Designing a minibinder against a bacterial histidine kinase

Target, a bacterial histidine kinase (possibly a single domain): MNKLKEFQSAKDVMSKKVILIDGMASAKEAVEIMRKEKVGALIVKKRHQQDACGIVNVHDFIKGVTLQDKTSEEVNVFEIMTKPVISVPANMDAKYVASLLTNVGIRMAPVEENGEYIGMISLSDLIIENLLF

Starting binder: DNDNKDAVAVVVKPEPNQMLYVVALRKGSIDDVEFIVVKPPSVSEEDVEEGKKEVLKKYKEFLKNR

In silico complex, binder last:
Amino acid sequence: MNKLKEFQSAKDVMSKKVILIDGMASAKEAVEIMRKEKVGALIVKKRHQQDACGIVNVHDFIKGVTLQDKTSEEVNVFEIMTKPVISVPANMDAKYVASLLTNVGIRMAPVEENGEYIGMISLSDLIIENLLF
Amino acid sequence: DNDNKDAVAVVVKPEPNQMLYVVALRKGSIDDVEFIVVKPPSVSEEDVEEGKKEVLKKYKEFLKNR
Repeated sequence: MNKLKEFQSAKDVMSKKVILIDGMASAKEAVEIMRKEKVGALIVKKRHQQDACGIVNVHDFIKGVTLQDKTSEEVNVFEIMTKPVISVPANMDAKYVASLLTNVGIRMAPVEENGEYIGMISLSDLIIENLLF
Repeated sequence: DNDNKDAVAVVVKPEPNQMLYVVALRKGSIDDVEFIVVKPPSVSEEDVEEGKKEVLKKYKEFLKNR
């Protein structure tokens, strides 16, 4: 019954699907990919080796396209993404992940292990999976 | 909570079983940085200050390379 109150890491809670997109993709393409893959965010590829990845989610499309009275075809992902993406280490306690996401003001982050993104973690995952409740 | 702002994070392990996570968030100008610290209670303030120095260094490197 209280198994969920034992230590659980970001890796234990995360969704394993990580979908990348080019920053030059249109917002329309990005939304279509999110719909097809059934994901809440996309990781935006580095432009070059020394660059950082970005992240784009549903709220970015609302703020950057819908509320700007633009078409989804005329806006590129790089224009509305958050960069650099903030990631969490795979072994981070899920309770601290929730604290981090809340304090930074983001809803989702990639989970990193050994320099690779191995999954995605969100506030919804932490709550709906009954991991913190 | 600031959307679409420059942010850089470091993970520091003062001890093998401890984790300190420090984020530097830009709060407007490039010189106006807020620190967000997530840590267990056992991590000392001295380790926190070292973490802030490390993340600030990475933030400056990020600004040079963007």

All structures and binding outcomes here are computed predictions, not measurements.

1. The first variant makes the change V11H in the binder's first strand, where valine rests against target P89. The predicted verdict is a binder about equivalent to the starting design, which remains the reference for comparison. Histidine keeps the P89 contact, the binder shifts on the target, and the backbone of binder P14 gains a hydrogen bond to target N91. The shift may accommodate the larger ring.

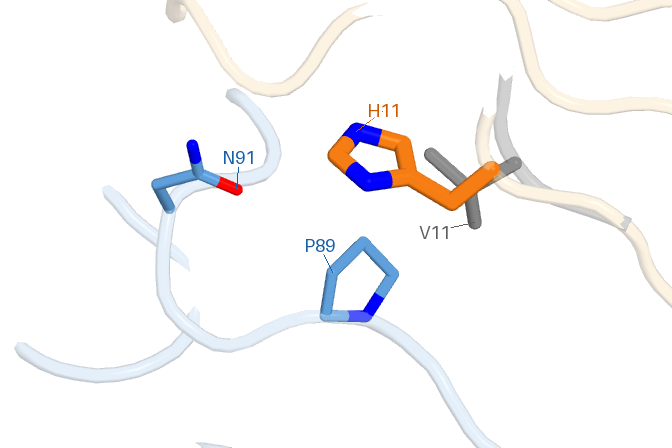
V11H beside target P89 and N91, with the old side chain gray, the new one orange and target residues blue. Throughout, dashed lines are the polar contacts of just the one model drawn; the discussion ignores those that don't recur across predictions.

2. L25R changes a leucine in the binder's second strand that only grazes target V104. Taken on its own, it is predicted to favor binding strongly, and this variant becomes the reference. Arginine lies against V104 and hydrogen bonds to its backbone. The pose shifts, binder P14 gains its backbone bond to target N91, and binder V23 eases away from V104. Arginine probably suits this site because its long side chain can reach a backbone carbonyl and donate a hydrogen bond, which leucine's cannot.

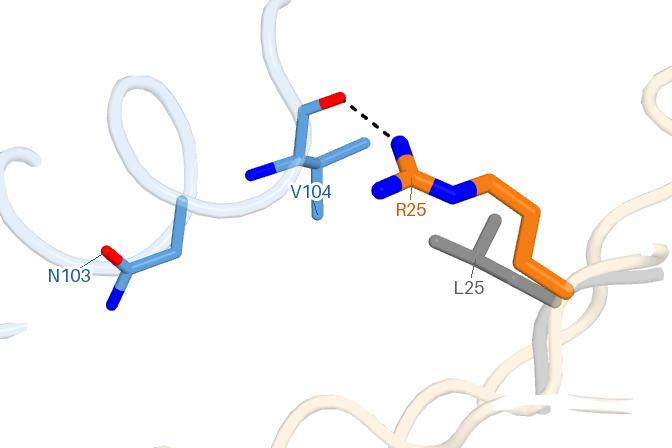
L25R beside target N103 and V104.

3. L63F changes a leucine in the binder's helix that has no lasting target contact. The predicted outcome is a gain of affinity, and the change is carried forward. Phenylalanine meets target P84. Elsewhere, binder V8 also reaches P84, binder F62 meets target A52, and binder K5 forms a salt bridge with target D60. Aromatic rings pack well against proline, which may help settle this side of the binder.

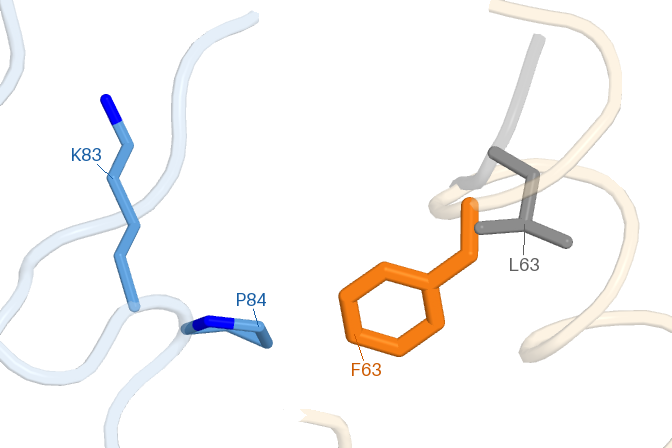
L63F beside target K83 and P84.

4. I36L and K39F come together. Binder I36, in the third strand, lies against target N103 and V104, while K39, in a binder loop, brushes target Y96. The predicted verdict is a greatly impaired binder, so the reference stands. Leucine keeps V104 but loses N103, phenylalanine still only brushes Y96, and binder K5 loses its salt bridge. Altered branching at position 36 may spoil the fit, but the two effects cannot be separated.

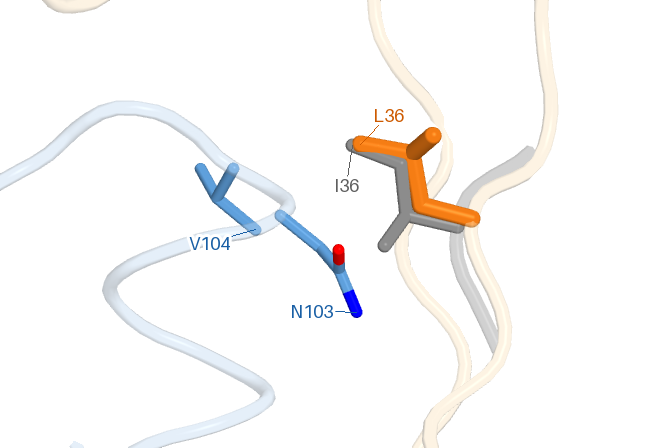
I36L beside target N103 and V104.

5. V11H is now made in the reference carrying R25 and F63, where the valine still contacts target P89. Here the change is predicted to disfavor binding strongly and is dropped. Histidine retains P89, but the following binder loop loses contacts: P14 and P16 with target N91, and M19 with target P89. Compare variant 1. The same ring seems tolerable in one setting and disruptive once this loop is seated against N91.

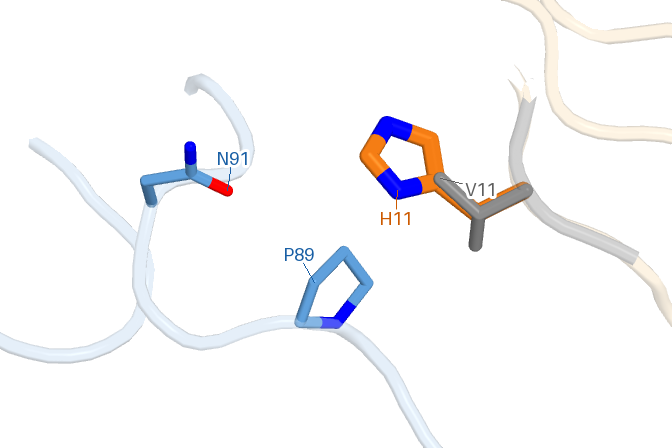
V11H beside target P89 and N91.

6. P14K and I36Q alter two binder sites: the loop proline whose backbone bonds to target N91, and the strand isoleucine against target N103 and V104. The predicted outcome is a large loss of affinity, and neither change is kept. The binder cannot be placed reliably, so no new contacts can be described. Lost loop rigidity, lost nonpolar packing or both could be responsible.

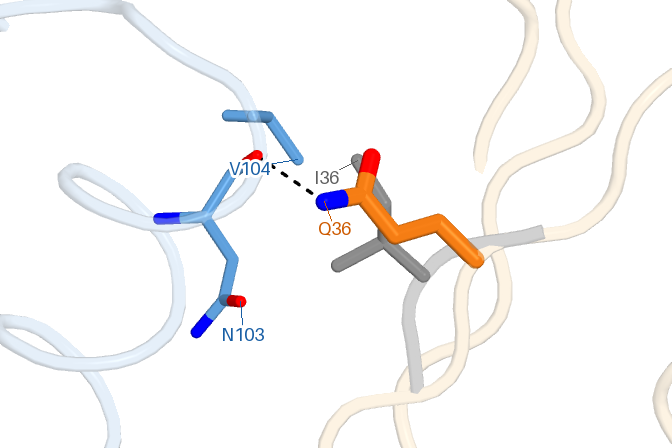
I36Q with target N103 and V104.

7. Q18E puts a negative charge at a binder loop position with no persistent target contact. The predicted verdict is an equivalent binder, and the reference is unchanged. Glutamate finds no partner either, although binder V8 loses its contact with target P84. The charge probably matters little because it lies outside the interface.

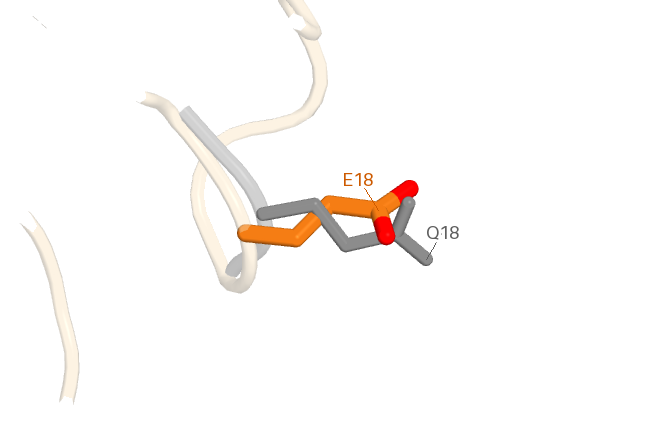
Q18E, with no target residue near enough to draw.

8. A7Y is paired with R25D. Binder A7, in the first strand, lightly touches target P84 and I86, while binder R25 bonds to the backbone of target V104. Together the changes are predicted to disfavor binding strongly, and both are dropped. Tyrosine packs against I86 and V104, but aspartate makes no stable contact. Binder K5, V8 and F62 lose target D60, P84 and A52, respectively. Aspartate cannot replace arginine as a hydrogen bond donor, a plausible cost, though the bulky tyrosine may contribute.

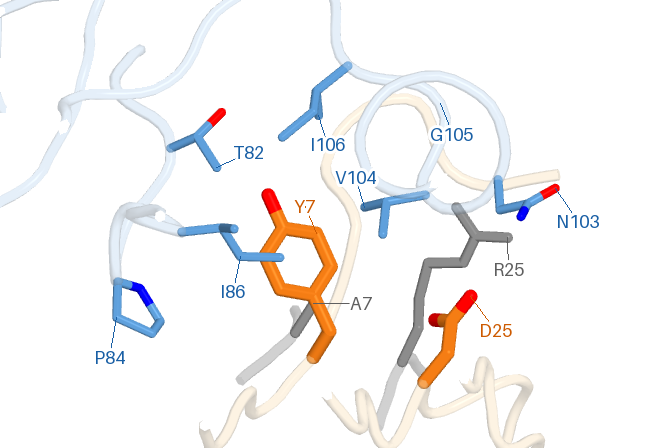
A7Y and R25D among target residues including P84, I86 and V104.

9. R66Q changes the binder's terminal residue, which skims target Q50. The prediction is essentially no change in affinity, and the reference stays. Glutamine has no regular target partner, suggesting that the glancing contact contributes little.

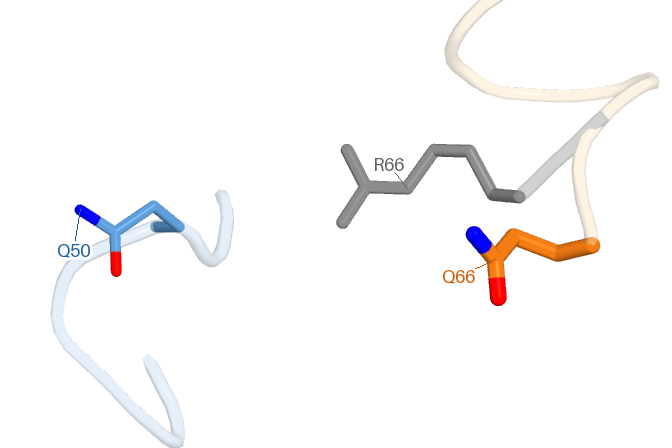
R66Q near target Q50.

10. A7G and V8E change neighbors in the binder's first strand. A7 grazes target P84 and I86, and V8 rests on P84. The predicted verdict is a much poorer binder, so neither is kept. Glycine makes a backbone-to-backbone hydrogen bond with target K83, while glutamate only brushes K83 and P84. The pose moves, binder K5 loses its salt bridge, and binder P14 and P16 lose their contacts with target N91. Glycine may loosen the strand, and glutamate may suit the proline surface poorly, but neither is tested alone.

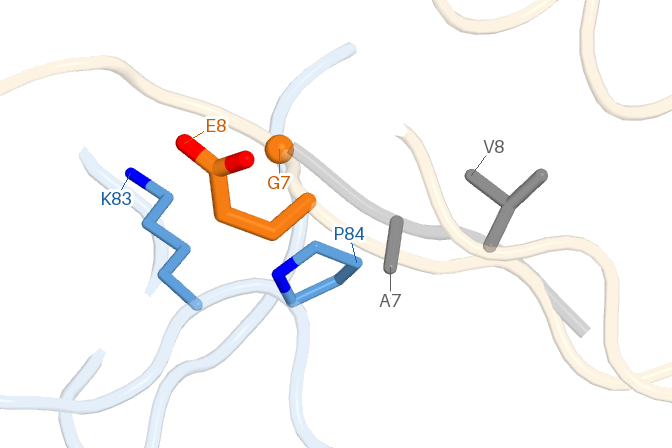
A7G and V8E beside target K83 and P84, with the old binder overlaid on the new pose.

11. P14S accompanies F62M. Binder P14 bonds through its backbone to target N91, and F62, in the binder's helix, lies against target A52, K83 and P84. The pair is predicted to disfavor binding and is set aside. Serine preserves the backbone bond, while methionine keeps only P84. A more flexible loop or reduced helix packing could explain the loss, and this variant does not distinguish them.

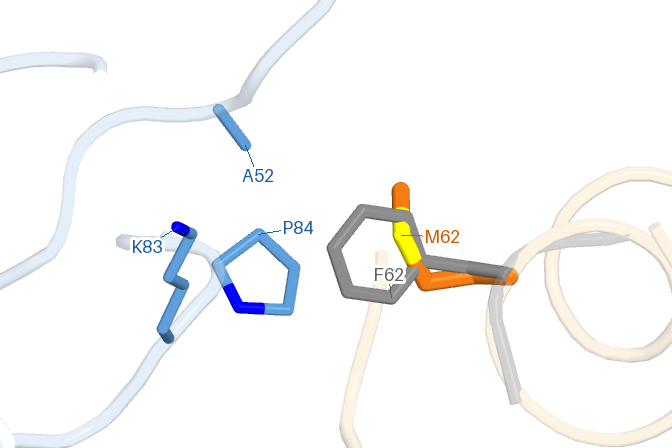
F62M beside target A52, K83 and P84.

12. V23M lengthens a residue in the binder's second strand that just reaches target L100 and V104. The predicted outcome is a loss of affinity, so valine stays. Methionine packs against V104 and binder A7 gains contact with target I86, but binder I36 loses target N103. The longer side chain may disturb its neighbors, and it gives up valine's strong preference for strands.

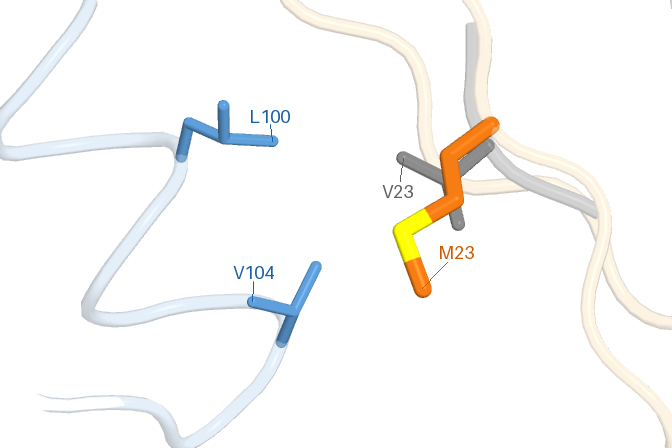
V23M beside target L100 and V104.

13. A7R comes with K64I. Binder A7 sits lightly against target P84 and I86, whereas K64, in the binder's helix, has no sustained target contact. The predicted verdict is an improved binder, and both changes enter the reference. Arginine packs against I86, as binder A9 and Y21 now do, and Y21 also reaches target V88. Binder I64 stays off the target, and binder F63 loses P84. Closer packing around I86 is a plausible cause, although an indirect effect of I64 cannot be excluded.

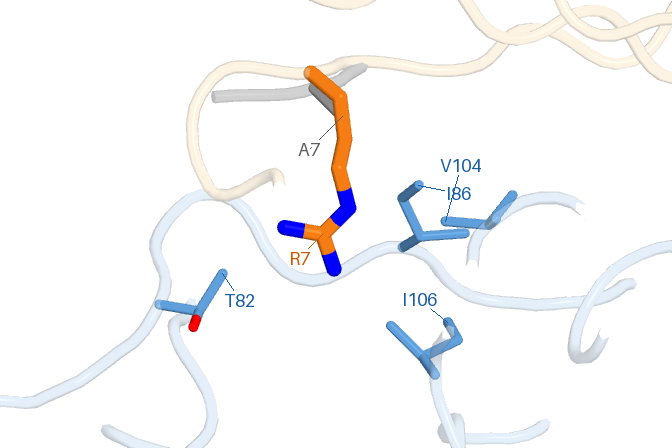
A7R among target T82, I86, V104 and I106.

14. R25V replaces the binder arginine that bonds to the backbone of target V104. Taken on its own, it is predicted to disfavor binding, and arginine is retained. Valine makes no lasting contact and binder Y21 loses target V88, although binder R7 now reaches V104. Along with variant 2, this supports the value of a long hydrogen bond donor here.

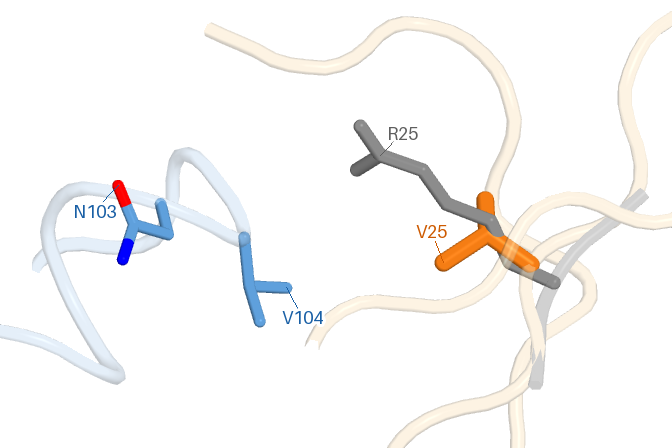
R25V beside target N103 and V104.

15. D3E lengthens an acidic binder loop residue that forms a salt bridge with target K63. Predicted affinity is about the same, and the reference stands. Glutamate keeps the bridge and also packs against K63, while binder R7 gains target V104 and binder F63 regains target P84. Either acid seems adequate, and the added contacts bring no evident benefit.

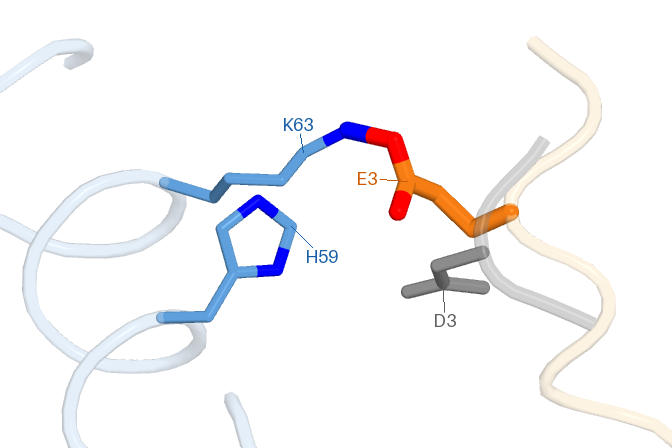
D3E beside target H59 and K63.

16. P14T changes only the binder loop proline whose backbone bonds to target N91. The predicted verdict is a greatly impaired binder, and proline stays. Threonine keeps the bond, binder Y21 loses target V88, and binder F63 regains target P84. These contacts hardly explain so large an effect. Proline's restricted backbone may hold the loop in shape, which would also fit variants 6 and 11.

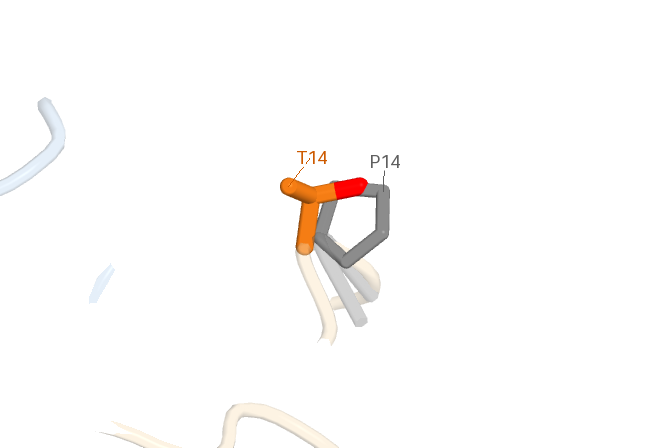
P14T, with no target residue near enough to draw.

17. F62K replaces the ring on the binder's helix that contacts target A52, K83 and P84. By itself the change is predicted to be roughly neutral for binding, and it is not adopted. Lysine only grazes P84. Binder K5 loses its bonds to target D60 and I80, binder P14 loses its bond to target N91, and binder D1 gains target I106. The contacts do not explain this tolerance, but they caution against treating any of the lost bonds as essential.

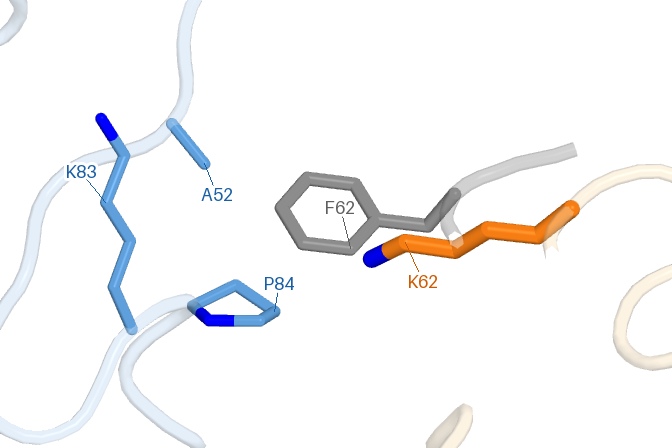
F62K beside target A52, K83 and P84.

18. P16W changes a binder loop proline that rests against target F7 and N91. The predicted outcome is a large loss of affinity, and the reference is retained. Tryptophan finds no stable contact, and binder Y21 loses target I86 and V88, although binder V23 gains target V104. The site probably favors proline's compact shape and constrained backbone over a large ring.

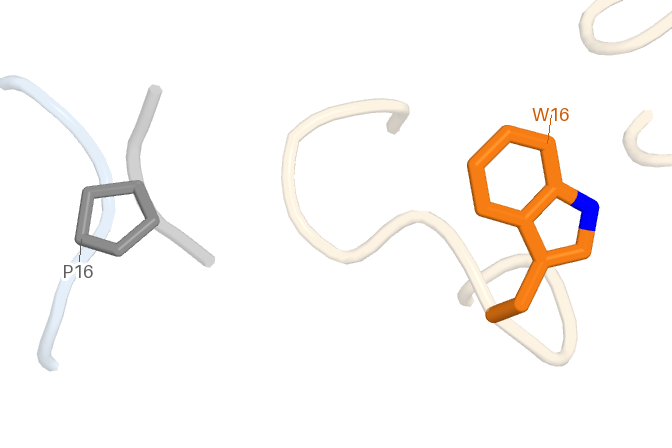
P16W, with the old binder overlaid on the new pose and no target residue near enough to draw.

The best design overall is variant 13, which carries A7R, L25R, L63F and K64I. It is predicted to bind far better than the starting design, and its interface is modelled with confidence.

Final binder: DNDNKDRVAVVVKPEPNQMLYVVARRKGSIDDVEFIVVKPPSVSEEDVEEGKKEVLKKYKEFFINR

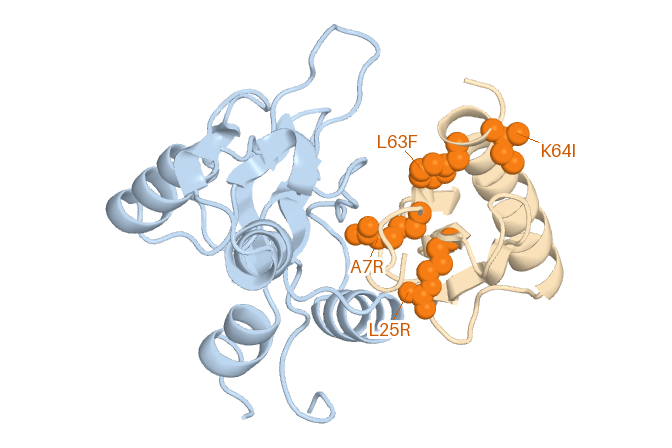
The final complex, with the target pale blue, the binder pale orange and side chains that differ from the start as orange spheres.

The predictions favor a binder that lays largely nonpolar strands across target P84 to M92 and the target helix from Y96 to V104. Binder Y21 is central, contacting target I86, V88, P89, M92 and L100 and bonding to the backbone of target S87. Binder V8, A9, M19, V38 and P40 add packing, though neither they nor Y21 are tested individually. Valine is favored over histidine at binder position 11 once the adjacent loop is seated, and over methionine at 23. Isoleucine looks preferable at 36, on the evidence of paired changes only.

Around this core, the predictions most clearly favor arginine at binder position 25, reaching the backbone of target V104, and prolines at binder positions 14 and 16, beside target N91. They also favor phenylalanine over leucine at binder position 63, and R7 with I64 as a pair. Either acid at binder position 3 pairs with target K63, and binder positions 18, 62 and 66 tolerate the single changes tried. The changes to avoid are those that replace the prolines at 14 and 16, remove the long donor at 25, or enlarge the valines at 11 and 23.